# Designing a minibinder against a Vibrio pseudouridine synthase

The target was ribosomal small subunit pseudouridine synthase A from Vibrio parahaemolyticus serotype O3:K6.

Target sequence: MRLDKYLCDALGATRKQATKIIKSGEVLVDGEVQKSGSFKVPEGGVVEWDGREVGAPGPRYIMLYKPADFVCSHEDGYNPTAFVLLDEPKVENLHFAGRLDVDTTGLVLITDDGQWSHRITSPKHKCKKTYRVWLADAIQPDYVEKFAQGIELRNEREATLPAHLEIVNEAENEVLLTIVEGKYHQVKRMFAALGNKVELLHRERIGDIVLDDTLEPGDYRYLTQEEVDSVWN

Starting binder: RRRRRRREELLKKLEQVYEFYSRKLNPLEDSEEVRREVYEGYEYYRGKSVRELVRFFQRLYERYKRRRRRR

The two are predicted to dock like this:
Amino acid sequence: MRLDKYLCDALGATRKQATKIIKSGEVLVDGEVQKSGSFKVPEGGVVEWDGREVGAPGPRYIMLYKPADFVCSHEDGYNPTAFVLLDEPKVENLHFAGRLDVDTTGLVLITDDGQWSHRITSPKHKCKKTYRVWLADAIQPDYVEKFAQGIELRNEREATLPAHLEIVNEAENEVLLTIVEGKYHQVKRMFAALGNKVELLHRERIGDIVLDDTLEPGDYRYLTQEEVDSVWN
Amino acid sequence: RRRRRRREELLKKLEQVYEFYSRKLNPLEDSEEVRREVYEGYEYYRGKSVRELVRFFQRLYERYKRRRRRR
Repeated sequence: MRLDKYLCDALGATRKQATKIIKSGEVLVDGEVQKSGSFKVPEGGVVEWDGREVGAPGPRYIMLYKPADFVCSHEDGYNPTAFVLLDEPKVENLHFAGRLDVDTTGLVLITDDGQWSHRITSPKHKCKKTYRVWLADAIQPDYVEKFAQGIELRNEREATLPAHLEIVNEAENEVLLTIVEGKYHQVKRMFAALGNKVELLHRERIGDIVLDDTLEPGDYRYLTQEEVDSVWN
Repeated sequence: RRRRRRREELLKKLEQVYEFYSRKLNPLEDSEEVRREVYEGYEYYRGKSVRELVRFFQRLYERYKRRRRRR
């Protein structure tokens, strides 16, 4: 892609504005100043302007470690939106590929590619999601079997689809739960139906995409190509 | 100017975070100490990033939450 088009698409700049910025010597590609708008940005090349990375024009695929207190939507009323954590252009074109509750932490995927996000969120594809769960009460011996059989939830016509529970630390009431659906507050409701309570909930995996352990709450990064491609597996 | 608009957008985000956490912390302990820590933390971390400010406020919230539980 030409560098001038890259800046037009990434910044919303006019052709004149992009050319002016490039000619000023303020644009770096892979750490080197580029003064030609016709310069071809390499695949995966890093473009910087004004000391900041200029994000590649779409499609964009982002992993965000969502902290508590942030909502997965463009609207903000009571809580700040998770989009305030992004320093990216044209955030209005982004959407979540699977949302988390306001008090839930962990992995959210953000993109402007509707077909990609549909592959993840559509109930038809039964995309696996793995949550780390800390419970108020002790883990019961029959939980593994009950989650595998399905749990009846209040105000739902059908029991939950088979879910996989792994006990991580009995002393901390800590488990991993993998589900293939996304009913409203599903994990919390599943444990409530068994007479327990979720105290902390953290999503660490969507399909083959695992929350990067180098990220801290509020951090984000772009997905690797391998991660992007994995949703089609 | 685009730099001016980008700075204005950043300041708006920082202020939203500040206002939210001011509301969240007040019910735990409404005191001059809490208000000073919230404001001083905001003034320090707003020069860094939105996510760093958020992490500061969440640590502060957990600290005051633990103090209240001991009561």

All structures and effects on binding described here were computed, not measured.

1. The first variant carried R3E+L14S+R51K and was predicted to bind more readily than the starting design. On binder helix 3, Lys51 kept arginine's salt bridge to target Asp219 and its packing against Gly218, but stopped packing against Asp219. On helix 1, Glu3 came near the like-charged target Asp50, while position 14 had no steady contact before or after. No single change could be credited yet, and all three were carried forward.

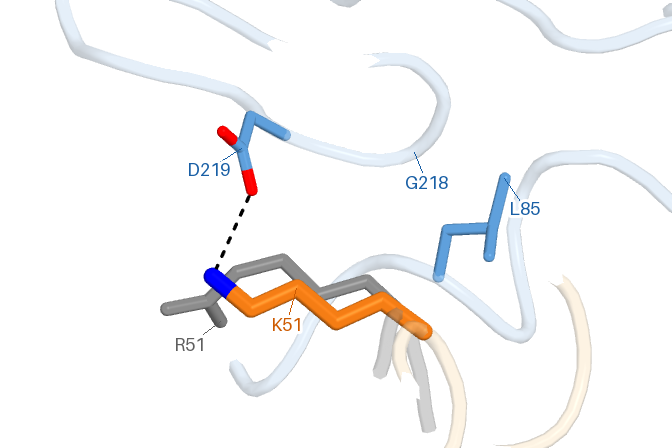
R51K, with the old side chain in gray, the new one in orange, and target Leu85, Gly218 and Asp219 in blue. Only one of the repeated predictions is pictured each time, with dashes for its possible hydrogen bonds; the text follows the consensus of the predictions, so the two can differ.

2. According to the structural model, S14L+L25F+K51G left binding about level with the best design so far. Binder positions 14 and 25 stayed out of steady contact, while Gly51, lacking a side chain, gave up the salt bridge to target Asp219. Binder Tyr21 also lost target Asp69, though new contacts from binder Arg6 and Leu10 to target Asp87 may have compensated. The changes were not kept.

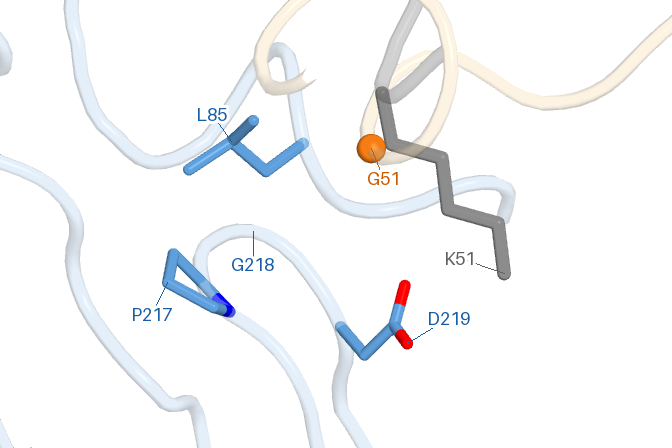
K51G beside target Leu85, Pro217, Gly218 and Asp219.

3. After R23M+K24Y+V54M, the binder was predicted to hold on far more loosely than the best design so far. Previously, its Arg23 had hydrogen-bonded to the backbone of target Tyr78, Lys24 had paired with target Asp69, and Val54 had rested against target Phe70. None of the replacements could be placed reliably, so lost polar contacts and crowding by the longer Met54 remained only possible explanations.

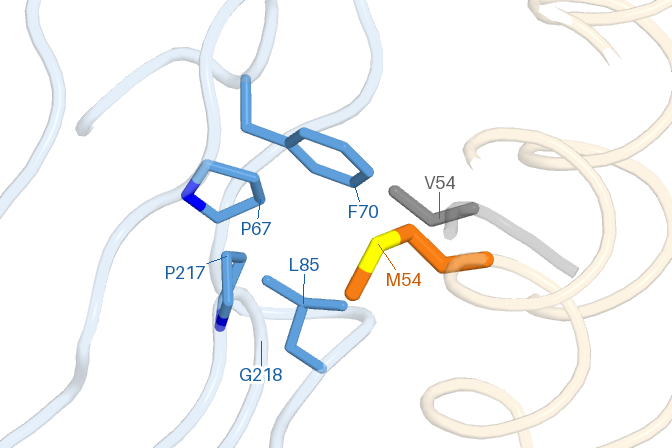
V54M with target Pro67, Phe70, Leu85, Pro217 and Gly218.

4. With R23E+V50P+K65E, the modelled binder held the target far less firmly. Its Glu23 lost the hydrogen bond to target Tyr78, and Pro50 only grazed target Val84, where valine had packed. Binder position 65 had no steady contact either way. Proline restricts the backbone and may have disturbed helix 3, although this variant did not isolate its effect.

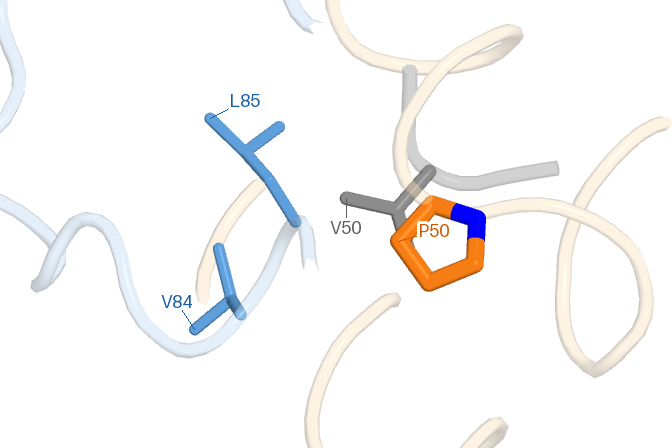
V50P next to target Val84 and Leu85.

5. With E19K in place, the binder appeared in the prediction to match the best design so far. Neither side chain at this helix 1 position made lasting contact with the target, which probably explained why reversing the charge mattered so little. Glu19 stayed.

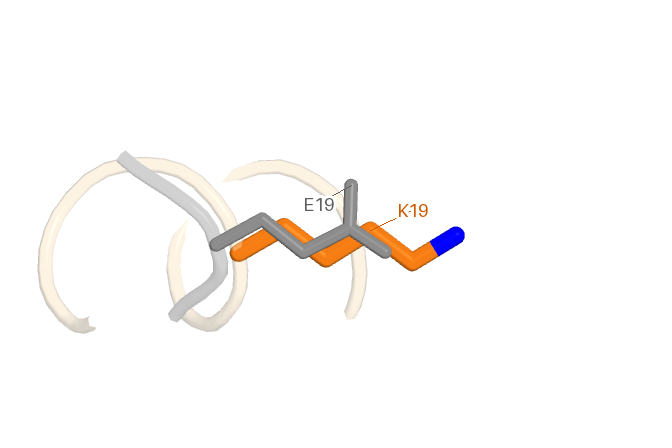
E19K, with no target residue near enough to be drawn.

6. Given K12R+R23E+V50I, the binder was expected to bind about as before. Its Ile50, branched and hydrophobic like valine, preserved the packing against target Val84, and position 12 remained out of steady contact. Glu23 again lost the bond to target Tyr78, while binder Gln16 gained one to target Asp76. The variant was set aside, but it suggested that R23E alone had not caused the large drop in variant 4.

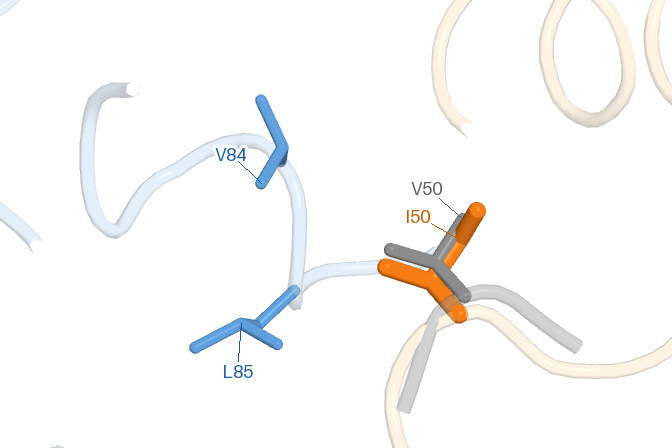
V50I next to target Val84 and Leu85.

7. In the structural model, K51R decreased binding. The restored arginine kept the salt bridge to target Asp219 and added packing against it. Elsewhere, however, binder Phe20 stopped packing against target Tyr78, as did binder Tyr21 against target Asp69. The larger side chain may have altered how helix 1 was seated, which suggested that R51K had contributed to the first variant's gain.

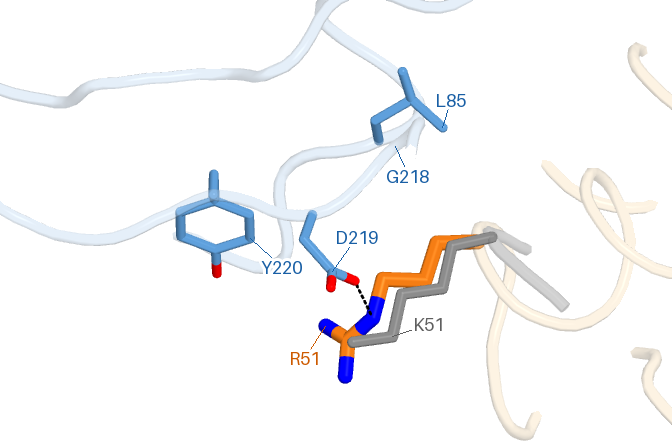
K51R with target Leu85, Gly218, Asp219 and Tyr220.

8. After Y21K, the binder's predicted hold was far looser than that of the best design so far. Tyr21, on helix 1, had both packed against target Asp69 and hydrogen-bonded to it. Lysine might seem a natural partner for aspartate, but no reliable bound arrangement emerged. A flexible positive side chain apparently could not replace the ring and its hydroxyl.

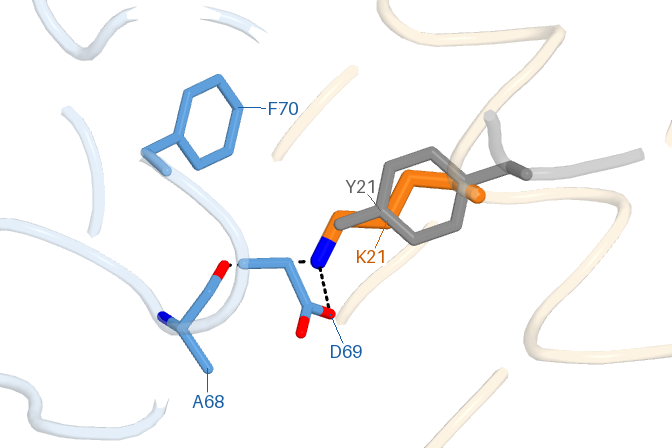
Y21K beside target Ala68, Asp69 and Phe70.

9. With R23E alone, the binder was computed to hold the target slightly less firmly. Its Arg23 had lain against target Tyr78 and hydrogen-bonded to that residue's backbone. Glutamate, shorter and unable to donate such a bond, only brushed Tyr78. The small penalty suggested a useful but secondary contact.

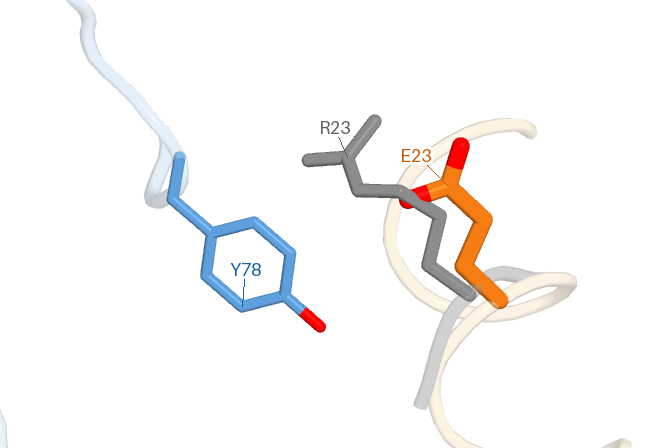
R23E beside target Tyr78.

10. With F20L in place, the binder was predicted to fall far short of the best design so far. On helix 1, the Phe20 ring had spanned target Asp69, Tyr78, Asn79 and Pro80. Leucine reached target Asp69, Phe70 and Pro80 instead, and the binder shifted, losing hydrogen bonds from its Lys13 to the target Leu86 backbone and from its Tyr21 to target Asp69. The broad, flat ring seemed to position the helix in a way that a smaller hydrophobic group could not.

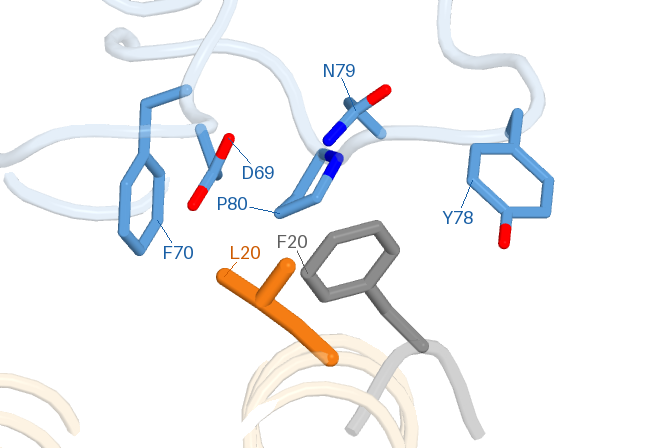
F20L among target Asp69, Phe70, Tyr78, Asn79 and Pro80.

11. Carrying R23E+N26K+K51R, the binder was predicted to bind about as readily as the best design so far. Its Glu23 lost contact with target Tyr78, position 26 still had no steady partner, and Arg51 kept the salt bridge to target Asp219. R23E and K51R had each been unfavorable alone, and the contacts did not clearly explain the recovery, although binder Arg1 gained a salt bridge to target Asp50. The changes were dropped.

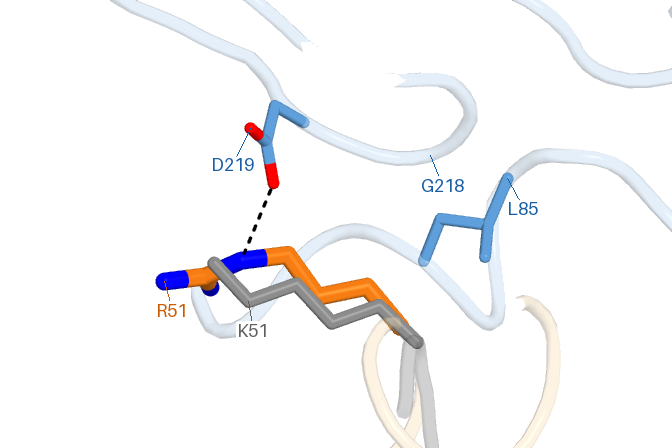
K51R beside target Leu85, Gly218 and Asp219.

12. According to the structural model, R23F weakened binding. Binder Phe23 still lay against target Tyr78 but could not supply arginine's hydrogen bond, and binder Arg55 lost its salt bridge to target Glu216. Glutamate had lost the same hydrogen bond at less cost, so the bulky ring may have brought a penalty of its own.

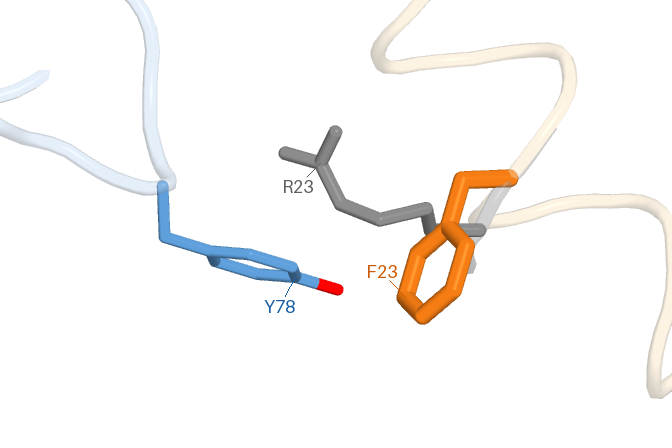
R23F beside target Tyr78.

13. After P27E, the binder was expected to hold on more tightly than the best design so far. Pro27, late in helix 1, had made no steady target contact, and Glu27 only skimmed target Tyr78. So faint a contact hardly explained the gain; removing proline may instead have relaxed the local backbone. The change was carried forward.

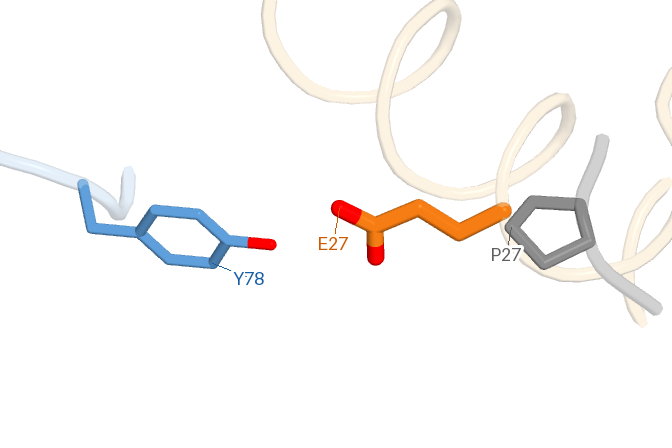
P27E near target Tyr78.

14. With E40A+Y42L+Q58T, the modelled binder held the target less firmly. On helix 3, the shorter Thr58 lost glutamine's hydrogen bond to the backbone of target Ala68, and binder Tyr21 and Lys24 lost contacts with neighboring target Asp69. Positions 40 and 42, on binder helix 2, had no steady target contacts but might have affected the fold, so Q58T could not take all the blame.

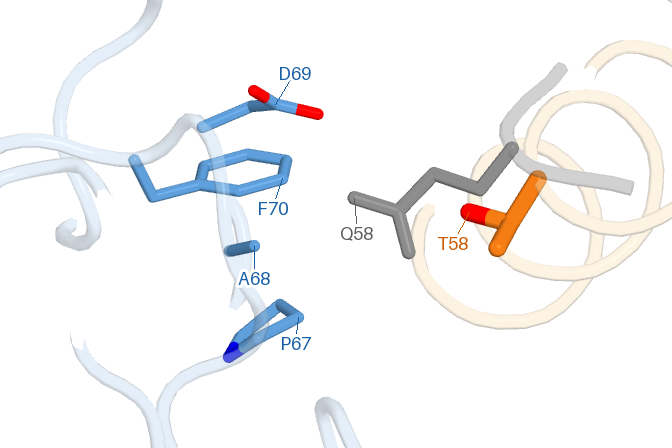
Q58T with target Pro67, Ala68, Asp69 and Phe70.

15. With E27A+K51G in place, the binder was predicted to outbind the best design so far. Its Ala27 gave up the light touch on target Tyr78, and Gly51 lost the salt bridge to target Asp219. Meanwhile, binder Gln16 hydrogen-bonded to target Asp76, binder Val17 met target Phe70, and binder Val50 moved from target Val84 to Leu85. Removing a long side chain may have let the helices settle differently, though neither change was isolated. Both were kept.

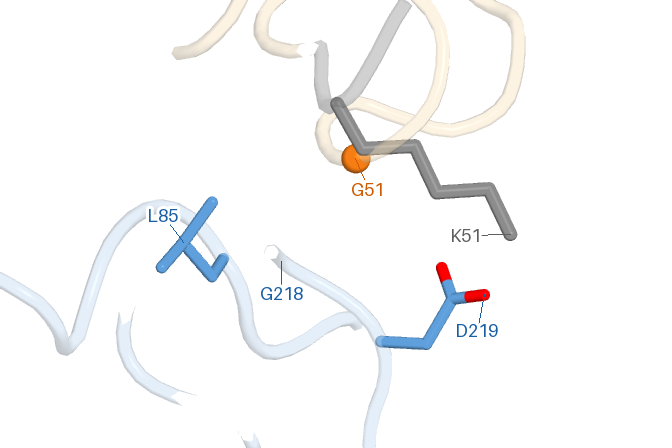
K51G beside target Leu85, Gly218 and Asp219.

Variant 15 was the best design overall. It differed from the start by R3E+L14S+P27A+R51G and was predicted to bind far better, with a confidently modelled interface.

Final binder: RRERRRREELLKKSEQVYEFYSRKLNALEDSEEVRREVYEGYEYYRGKSVGELVRFFQRLYERYKRRRRRR

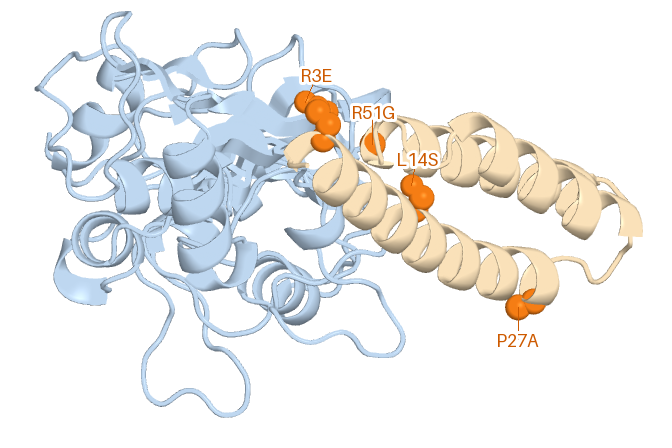
The final complex, with the target in pale blue, the binder in pale orange, and side chains that differ from the start as orange spheres.

The predictions favored aromatic side chains at binder positions 20 and 21: phenylalanine against target Asp69 and the Tyr78 to Pro80 loop, and tyrosine hydrogen-bonded to Asp69. Around them on helix 1, long positive side chains suited the target's loops, with Lys13 and Arg23 reaching the backbone of target Leu86 and Tyr78, and Lys24 pairing with target Asp69. On helix 3, the preferred design set small hydrophobic Val50 and Val54 against target Leu85, Pro67 and Phe70. Its Arg55 paired with target Glu216 and Asp219, and its Gln58 bonded to the target Ala68 backbone.

Binder position 51 did not need its salt bridge: lysine was preferred to arginine, and the best design had glycine. At position 27, the predictions favored replacing proline with glutamate, or with alanine alongside Gly51. They argued most clearly against leucine at 20 and lysine at 21, less strongly against phenylalanine at 23, and only slightly against glutamate there. Proline at 50 and the replacements at 24, 54 and 58 also warranted caution, though they were tested only alongside other changes.